# A nanobody against the UPF0102 protein SAMN05216391_10497

The surface this nanobody (VHH) covers on its target, the Eubacteriales UPF0102 protein SAMN05216391_10497, is a largely hydrophobic helix face with its neighbouring loops. All structures and binding effects here are computed; none is measured.

Target sequence: MSKRSVGDIYEQKAAQFLEKKGYQILARNYHTRFGEIDLVALDEGVLCFVEVKYRKDNRFGSPQEAVDIKKQKRLSYSAAVYVMKEKIALERAMRFDVVGILGEEYVLIKDAFPYLGD

Starting nanobody: EVQLAESGGGLVEPGGSLRLSCAASGRVSSSTTYGWGRQAPGKQRELVATIFGDDIEIYVDSVKGRFTISRDNAKNTVYLQMNSLKPEDTAVYYCNAVSPDGEGRSTNSWGQGTQVTVSS

Numbering runs sequentially along each chain, with no antibody scheme. Residues belong to the binder unless marked as the target's.

At the start, CDR2 lies across the helix. F52 rests on target S76, Y77, A80 and Y115, while I56 and I58 meet target F34 and Y77. Framework residues R45, L47, V60 and W110 cover the region of target M84 and L90, and CDR3 reaches the target's C-terminal tail. Each round mutates the best design so far, called the reference.

## 1. T32I/F52Y/P100L

Predicted status of T32I/F52Y/P100L: affinity greatly diminished versus the starting design, which remains the reference. F52Y adds a hydroxyl to a central ring, P100L replaces a proline lying on target L116, and T32I alters a CDR1 residue with no stable contact. The variant cannot be placed reliably on the target, so the responsible mutation is unknown.

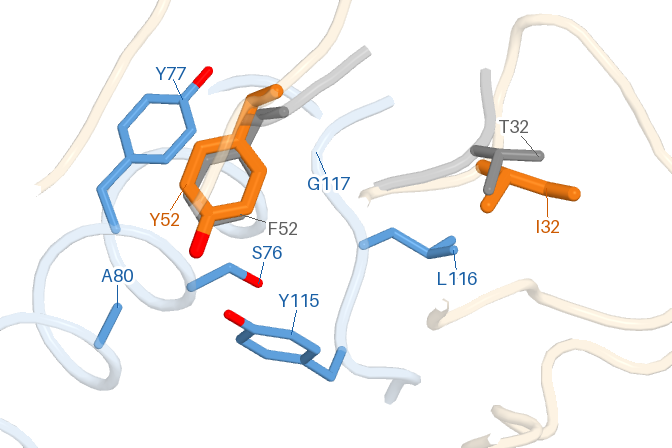
F52Y and T32I overlaid on the reference pose, with old side chains gray, new ones orange and target residues, including Y77 and Y115, blue. Throughout, dashed lines are the polar contacts of just the one model drawn; the text counts only contacts that most of the models share.

## 2. D55G/P100L

The D55G/P100L variant's modelled affinity is higher than the reference's, and both mutations are carried forward. In CDR3, L100 lies against target P114, whereas the proline met target L116. Position 55 in CDR2 has no lasting contact before or after. Leucine's longer nonpolar reach may suit the tail, though glycine could also help by relaxing CDR2.

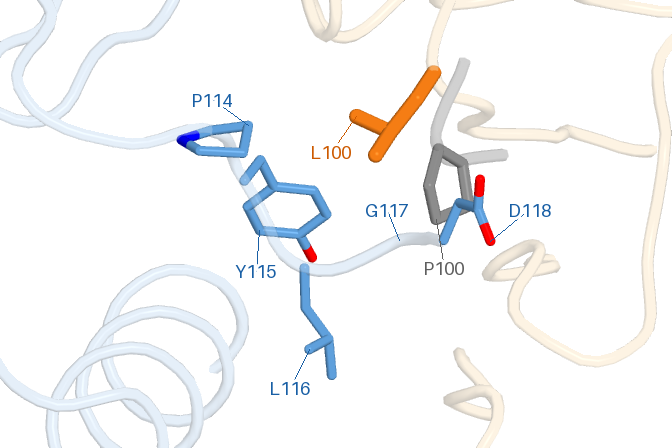
P100L beside the target's tail, P114 to D118.

## 3. T33I/F52S/S106I

T33I/F52S/S106I is predicted to reduce affinity sharply relative to the reference. Beforehand, T33 touches target Y115, S106 hydrogen-bonds to that residue's backbone, and F52 spans helix and tail. No dependable binding mode emerges afterwards. Losing either the large ring or the S106 hydroxyl could plausibly be costly.

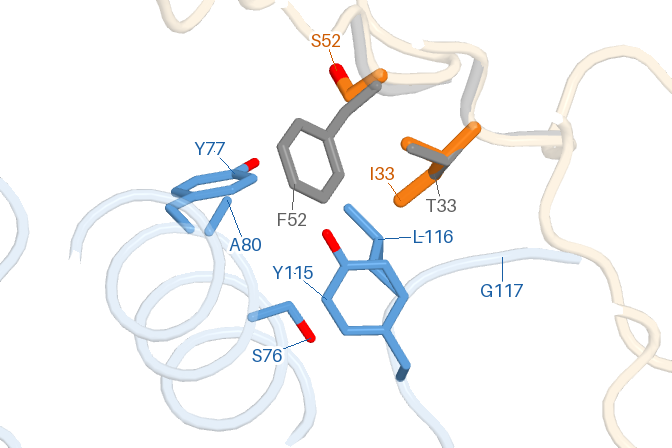
F52S and T33I overlaid on the reference pose near target Y77, Y115 and L116.

## 4. F52Y/I58V/Y59F

F52Y/I58V/Y59F is modelled as a far worse binder than the reference. Within CDR2, valine shortens a side chain that contacts target F34, Y77, V81 and M84. Position 52 gains a hydroxyl, and Y59, which only grazes target M84, loses one. Thinner packing at 58 is a possible cause, but the variant's placement is too uncertain to tell.

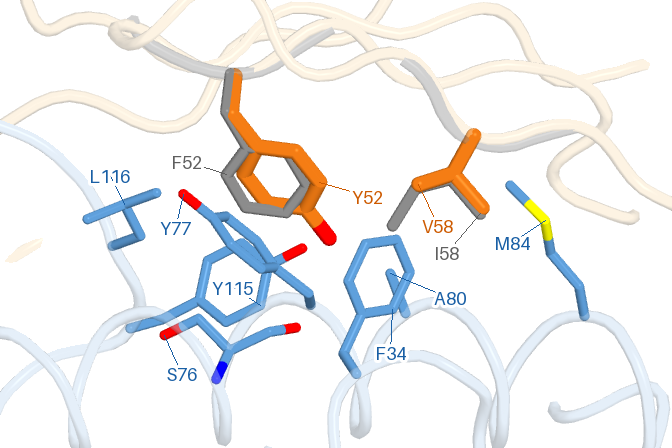
F52Y and I58V overlaid on the reference pose near target F34, Y77, M84 and Y115.

## 5. D54G/L100Y/S106D

The computed effect of D54G/L100Y/S106D on binding, judged against the reference, is a large reduction. Glycine removes the carboxylate that hydrogen-bonds to target Y77, tyrosine adds bulk by target P114, and aspartate brings charge to the backbone of target Y115. Any of these might hurt, and no reliable complex is available to distinguish them.

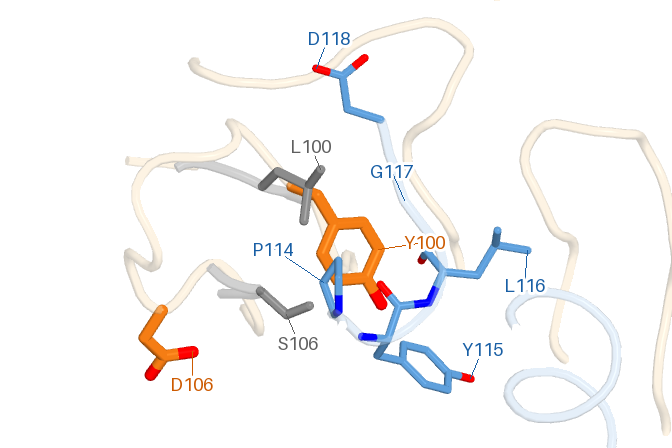
L100Y and S106D overlaid on the reference pose along target P114 to D118.

## 6. G55E/L100P

G55E/L100P versus the reference in predicted binding: advantage to the reference. The restored proline contacts target D118 instead of the leucine's partner, target P114, and E55 finds no regular partner, just like the glycine. This fits a useful nonpolar contact from L100, although positions 55 and 100 again change together.

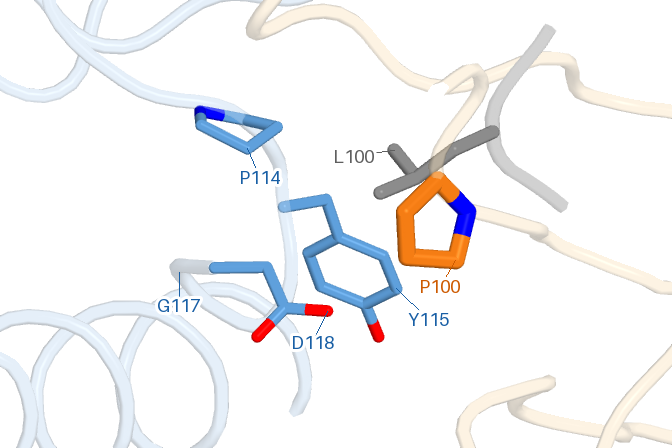
L100P with target P114, Y115, G117 and D118.

## 7. I58Y/L100Y

Predicted status of I58Y/L100Y: affinity far below the reference's. Two aliphatic side chains, one among target F34, Y77, V81 and M84 and the other on target P114, become large rings with polar tips. The model settles on no clear arrangement, so crowding at these sites is only an inference.

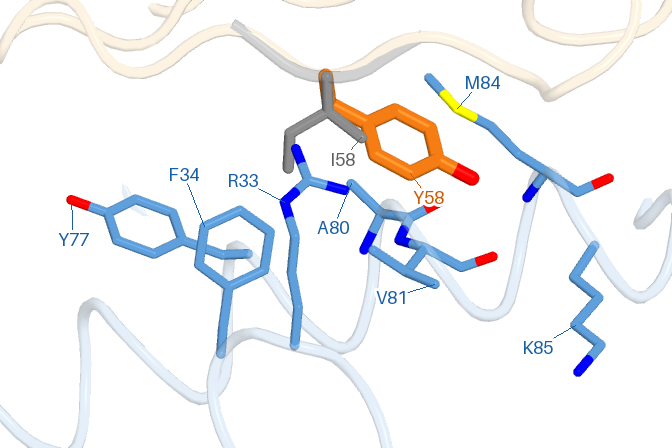
I58Y overlaid on the reference pose among target F34, Y77, V81 and M84.

## 8. T33I/F52L/N108T

The expected affinity of T33I/F52L/N108T is much lower than that of the reference. Leucine keeps position 52 hydrophobic but lacks a flat ring to set against target Y77 and Y115, which may matter. T33I removes a hydroxyl beside target Y115, and N108T changes a CDR3 residue that just brushes target L90. The new contacts cannot be assigned with confidence.

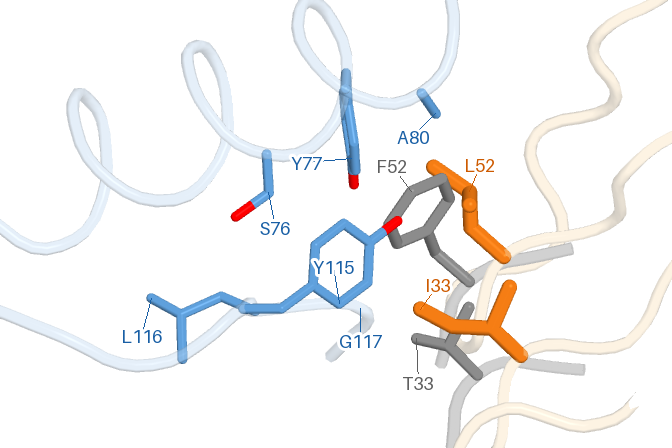
F52L and T33I near target Y77, Y115 and L116.

## 9. D54V/Y59F/S106V

D54V/Y59F/S106V is predicted to weaken affinity greatly compared with the reference. All three mutations strip polar groups, and the resulting binding geometry is unresolved. Valine side chains cannot make the hydrogen bonds from D54 to target Y77 or from S106 to the backbone of target Y115, which offers one explanation.

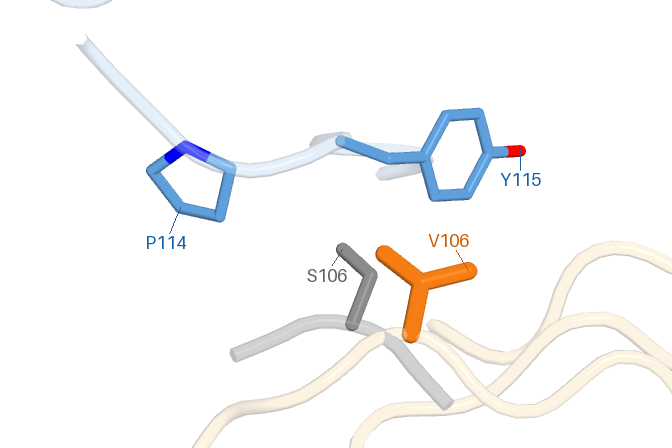
S106V beside target P114 and Y115.

## 10. S31Y/F52I

In the prediction, S31Y/F52I is a much poorer binder than the reference. In CDR1, a small serine against target D118 becomes a bulky tyrosine, while the ring at 52 becomes a branched chain. There is no trustworthy pose to inspect, but the result resembles those of the other variants lacking an aromatic residue at 52.

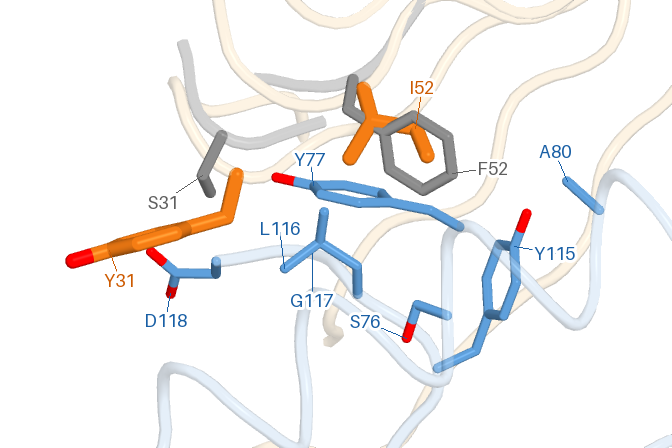
F52I and S31Y overlaid on the reference pose near target Y77, Y115 and D118.

## 11. S29T/T32I/G53S

The modelled effect of S29T/T32I/G53S on binding is roughly neutral, and the reference is kept. Positions 29 and 32 have no persistent contact in either design, and the new S53 only skims target G117 and D118. These peripheral sites seem to tolerate the changes, which makes T32I a less likely culprit in round 1.

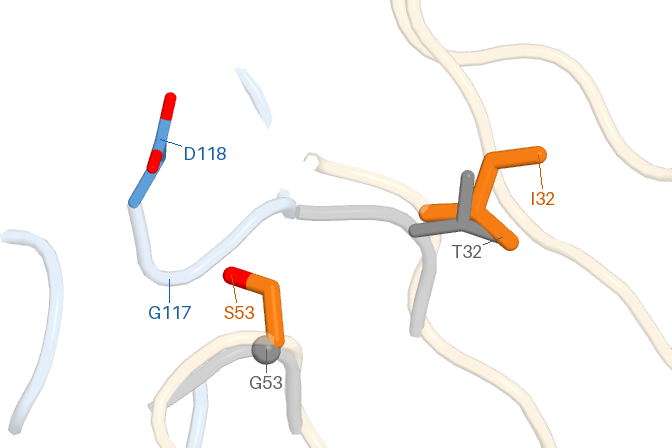
G53S and T32I with target G117 and D118.

## 12. T50I/F52Y/N108T

T50I/F52Y/N108T versus the reference in predicted binding: advantage to the variant, which becomes the new reference. T50 hardly reaches target M84, but I50 packs against it, a good nonpolar match for methionine. Y52 stays on target Y77 and hydrogen-bonds to target Y115, giving up some of phenylalanine's wider packing. T108 loses the marginal touch on target L90. Elsewhere, S106 gains packing on target Y115 and L47 leaves target V83.

F52Y also appears in the losing variants of rounds 1 and 4, so its companions evidently matter. The gain belongs to the combination.

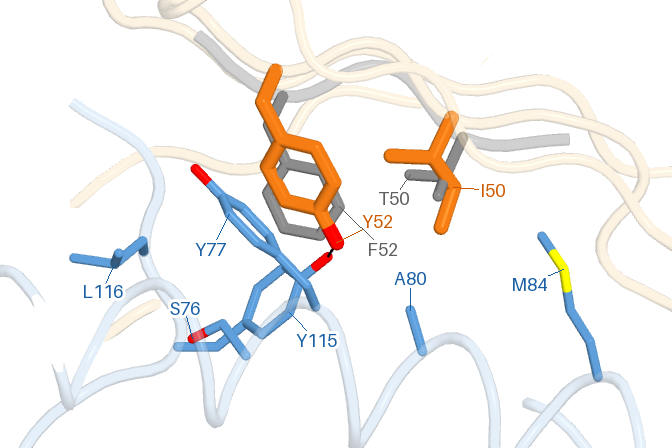
F52Y and T50I with target Y77, A80, M84 and Y115.

## 13. S29R/D54E

Predicted status of S29R/D54E: affinity diminished versus the reference. S29 hydrogen-bonds to target D118 in the current reference, whereas R29 scarcely reaches it despite the complementary charge. E54 keeps the hydrogen bond to target Y77 and adds packing. The cost may come from the lost bond at 29 or from glutamate's greater flexibility.

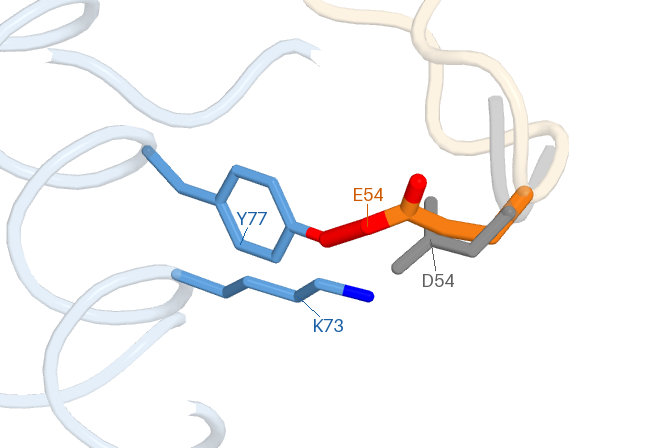
D54E near target K73 and Y77.

## 14. I50Y/E57D

The I50Y/E57D variant's computed affinity is far lower than the reference's. Y50 makes only glancing contact with target A80 and M84, replacing isoleucine's close fit on the methionine, and L100 loses a contact with target D118. D57 preserves the backbone hydrogen bond to target R33. A poorly fitting ring at 50 is therefore the likelier cause, though it is not tested alone.

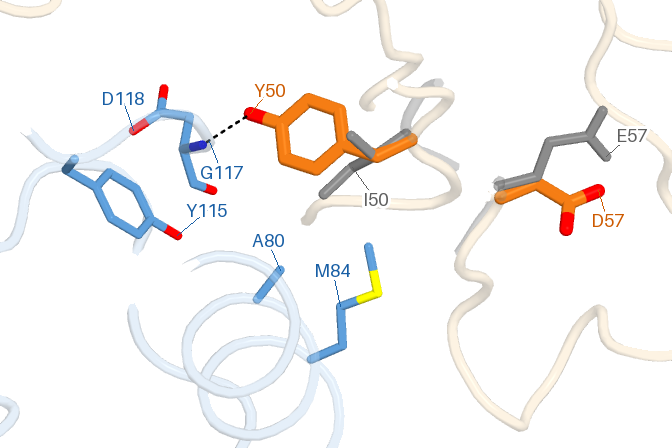
I50Y and E57D, shown with target A80, M84 and Y115.

## 15. S31D/Y52W/L100F

S31D/Y52W/L100F is predicted to cut affinity steeply relative to the reference. D31 loses serine's hydrogen bond and packing with target D118, perhaps because the two acids repel. W52 contacts target Y77, A80 and L116 but makes no hydrogen bond to target Y115, and V98 and S106 stop packing on that tyrosine, with V98 moving to target L116. F100 keeps target P114 but loses target D118. Together, these shifts suggest a looser hold on the tail.

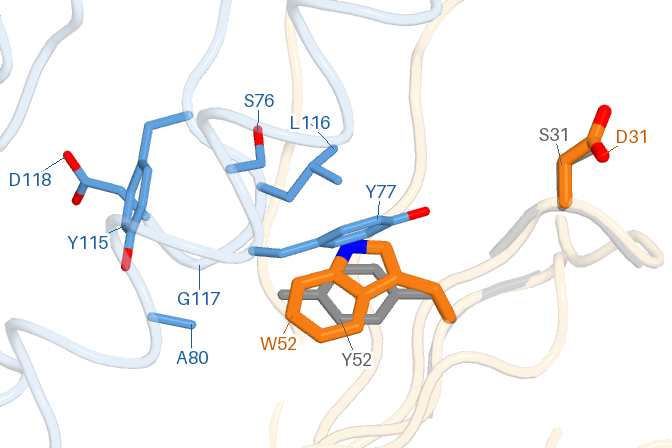
Y52W and S31D near target Y77, Y115, L116 and D118.

## 16. Y52L/D54M/I56F

Y52L/D54M/I56F is expected to bind far less well than the reference. All three original residues contact target Y77. The mutations remove the hydrogen-bonding groups at 52 and 54 and enlarge the side chain next to target F34. Disruption around target Y77 is plausible, although the variant yields no convincing complex to confirm it.

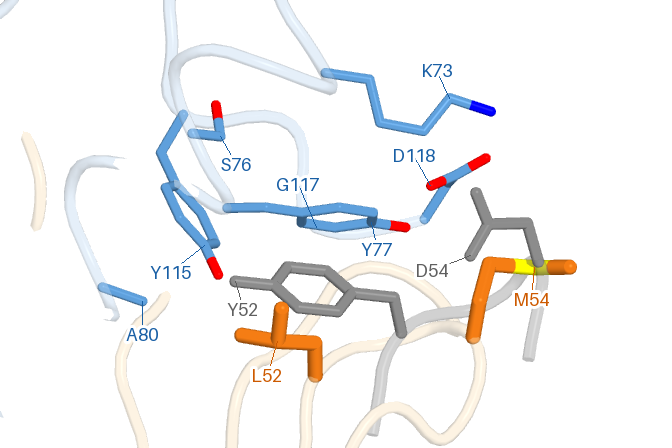
Y52L and D54M with target K73, Y77 and Y115.

## 17. S31F/I56L

Judged against the reference, the predicted effect of S31F/I56L on binding is a large reduction. F31 still touches target D118 but loses the hydrogen bond. L56 retains target F34 and Y77, yet E57 loses its backbone bond to target R33 and I58 leaves target V81. In the framework, R45 trades packing on target L90 for a salt bridge with target E91, and K64 approaches the like-charged target R33. The binder appears to shift as a whole, and either mutation could be responsible.

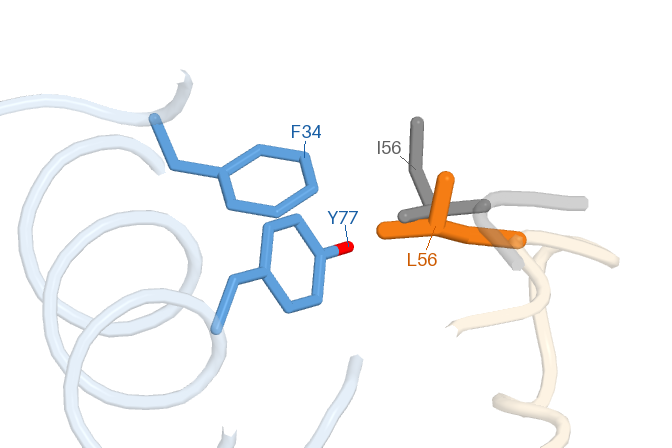
I56L beside target F34 and Y77.

## 18. S31I/Y52N

S31I/Y52N versus the reference in modelled binding: a wide advantage to the reference. Isoleucine lacks the hydroxyl that S31 offers target D118. Asparagine is polar, but probably too short to cover target Y77 while reaching target Y115. With the variant's position on the target undetermined, both readings are tentative.

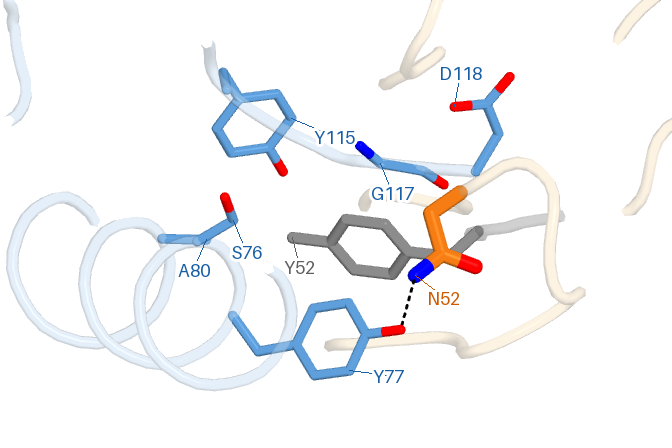
Y52N near target S76, Y77, A80 and Y115.

## 19. T33S/S99W

Predicted status of T33S/S99W: affinity improved over the reference, and both mutations are kept. T33 hydrogen-bonds to the backbone of target L116, whereas S33 packs against that residue. V98 also gains target L116, while S106 stops packing on target Y115. S99 only grazes target D118, and W99 has no consistent contact. Repacking around target L116 may help, but the contacts do not clearly explain the gain.

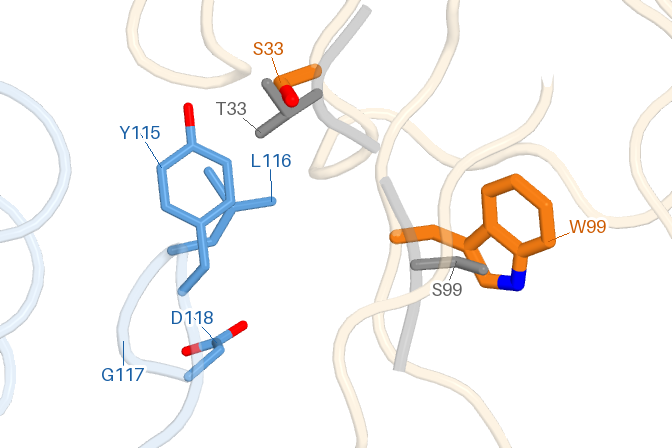
T33S and S99W with target Y115 to D118.

## The best design

The round 19 variant is the best overall: EVQLAESGGGLVEPGGSLRLSCAASGRVSSSTSYGWGRQAPGKQRELVAIIYGDGIEIYVDSVKGRFTISRDNAKNTVYLQMNSLKPEDTAVYYCNAVWLDGEGRSTTSWGQGTQVTVSS

It carries T33S/T50I/F52Y/D55G/S99W/P100L/N108T. Its interface is modelled with confidence, and it is predicted to bind far better than the start.

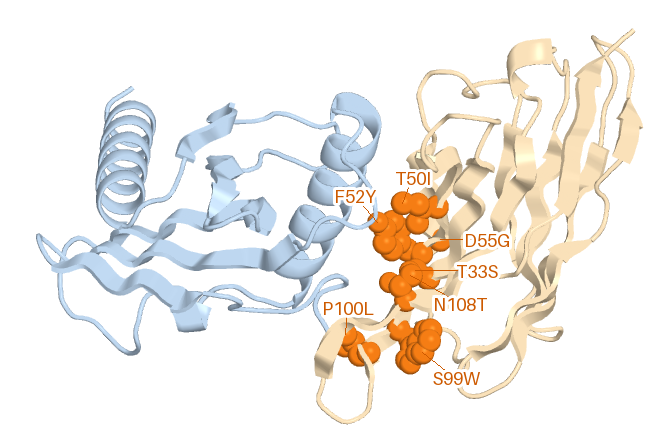
The whole final complex, with the target pale blue, the binder pale orange and side chains that differ from the start as orange spheres.

## What this target wants from a binder

On the helix, the predictions favor a CDR2 built around an aromatic residue and branched aliphatic chains. Position 52 bridges target Y77 and Y115, as phenylalanine or, in the best combination, tyrosine. I50 covers target M84, I56 and I58 sit against target F34 and Y77, and I58 also reaches target V81 and M84. Hydrogen bonds from D54 to target Y77 and through the backbone between E57 and target R33 border this patch.

At the tail, the favored design has small serines at 31 and 33, with nonpolar V98 on target Y115 and L116, and L100 on target P114 and D118. Framework residues Q44, R45, L47, V60 and W110 cover target M84, A89 and L90, though no round tests them.

The predictions disfavor variants with a nonaromatic residue or tryptophan at 52, aromatic rings at 50 or 100, or replacements for S31, D54, I56, I58 or S106. Because every round combines mutations, these are patterns across variants, and no single residue's contribution is isolated.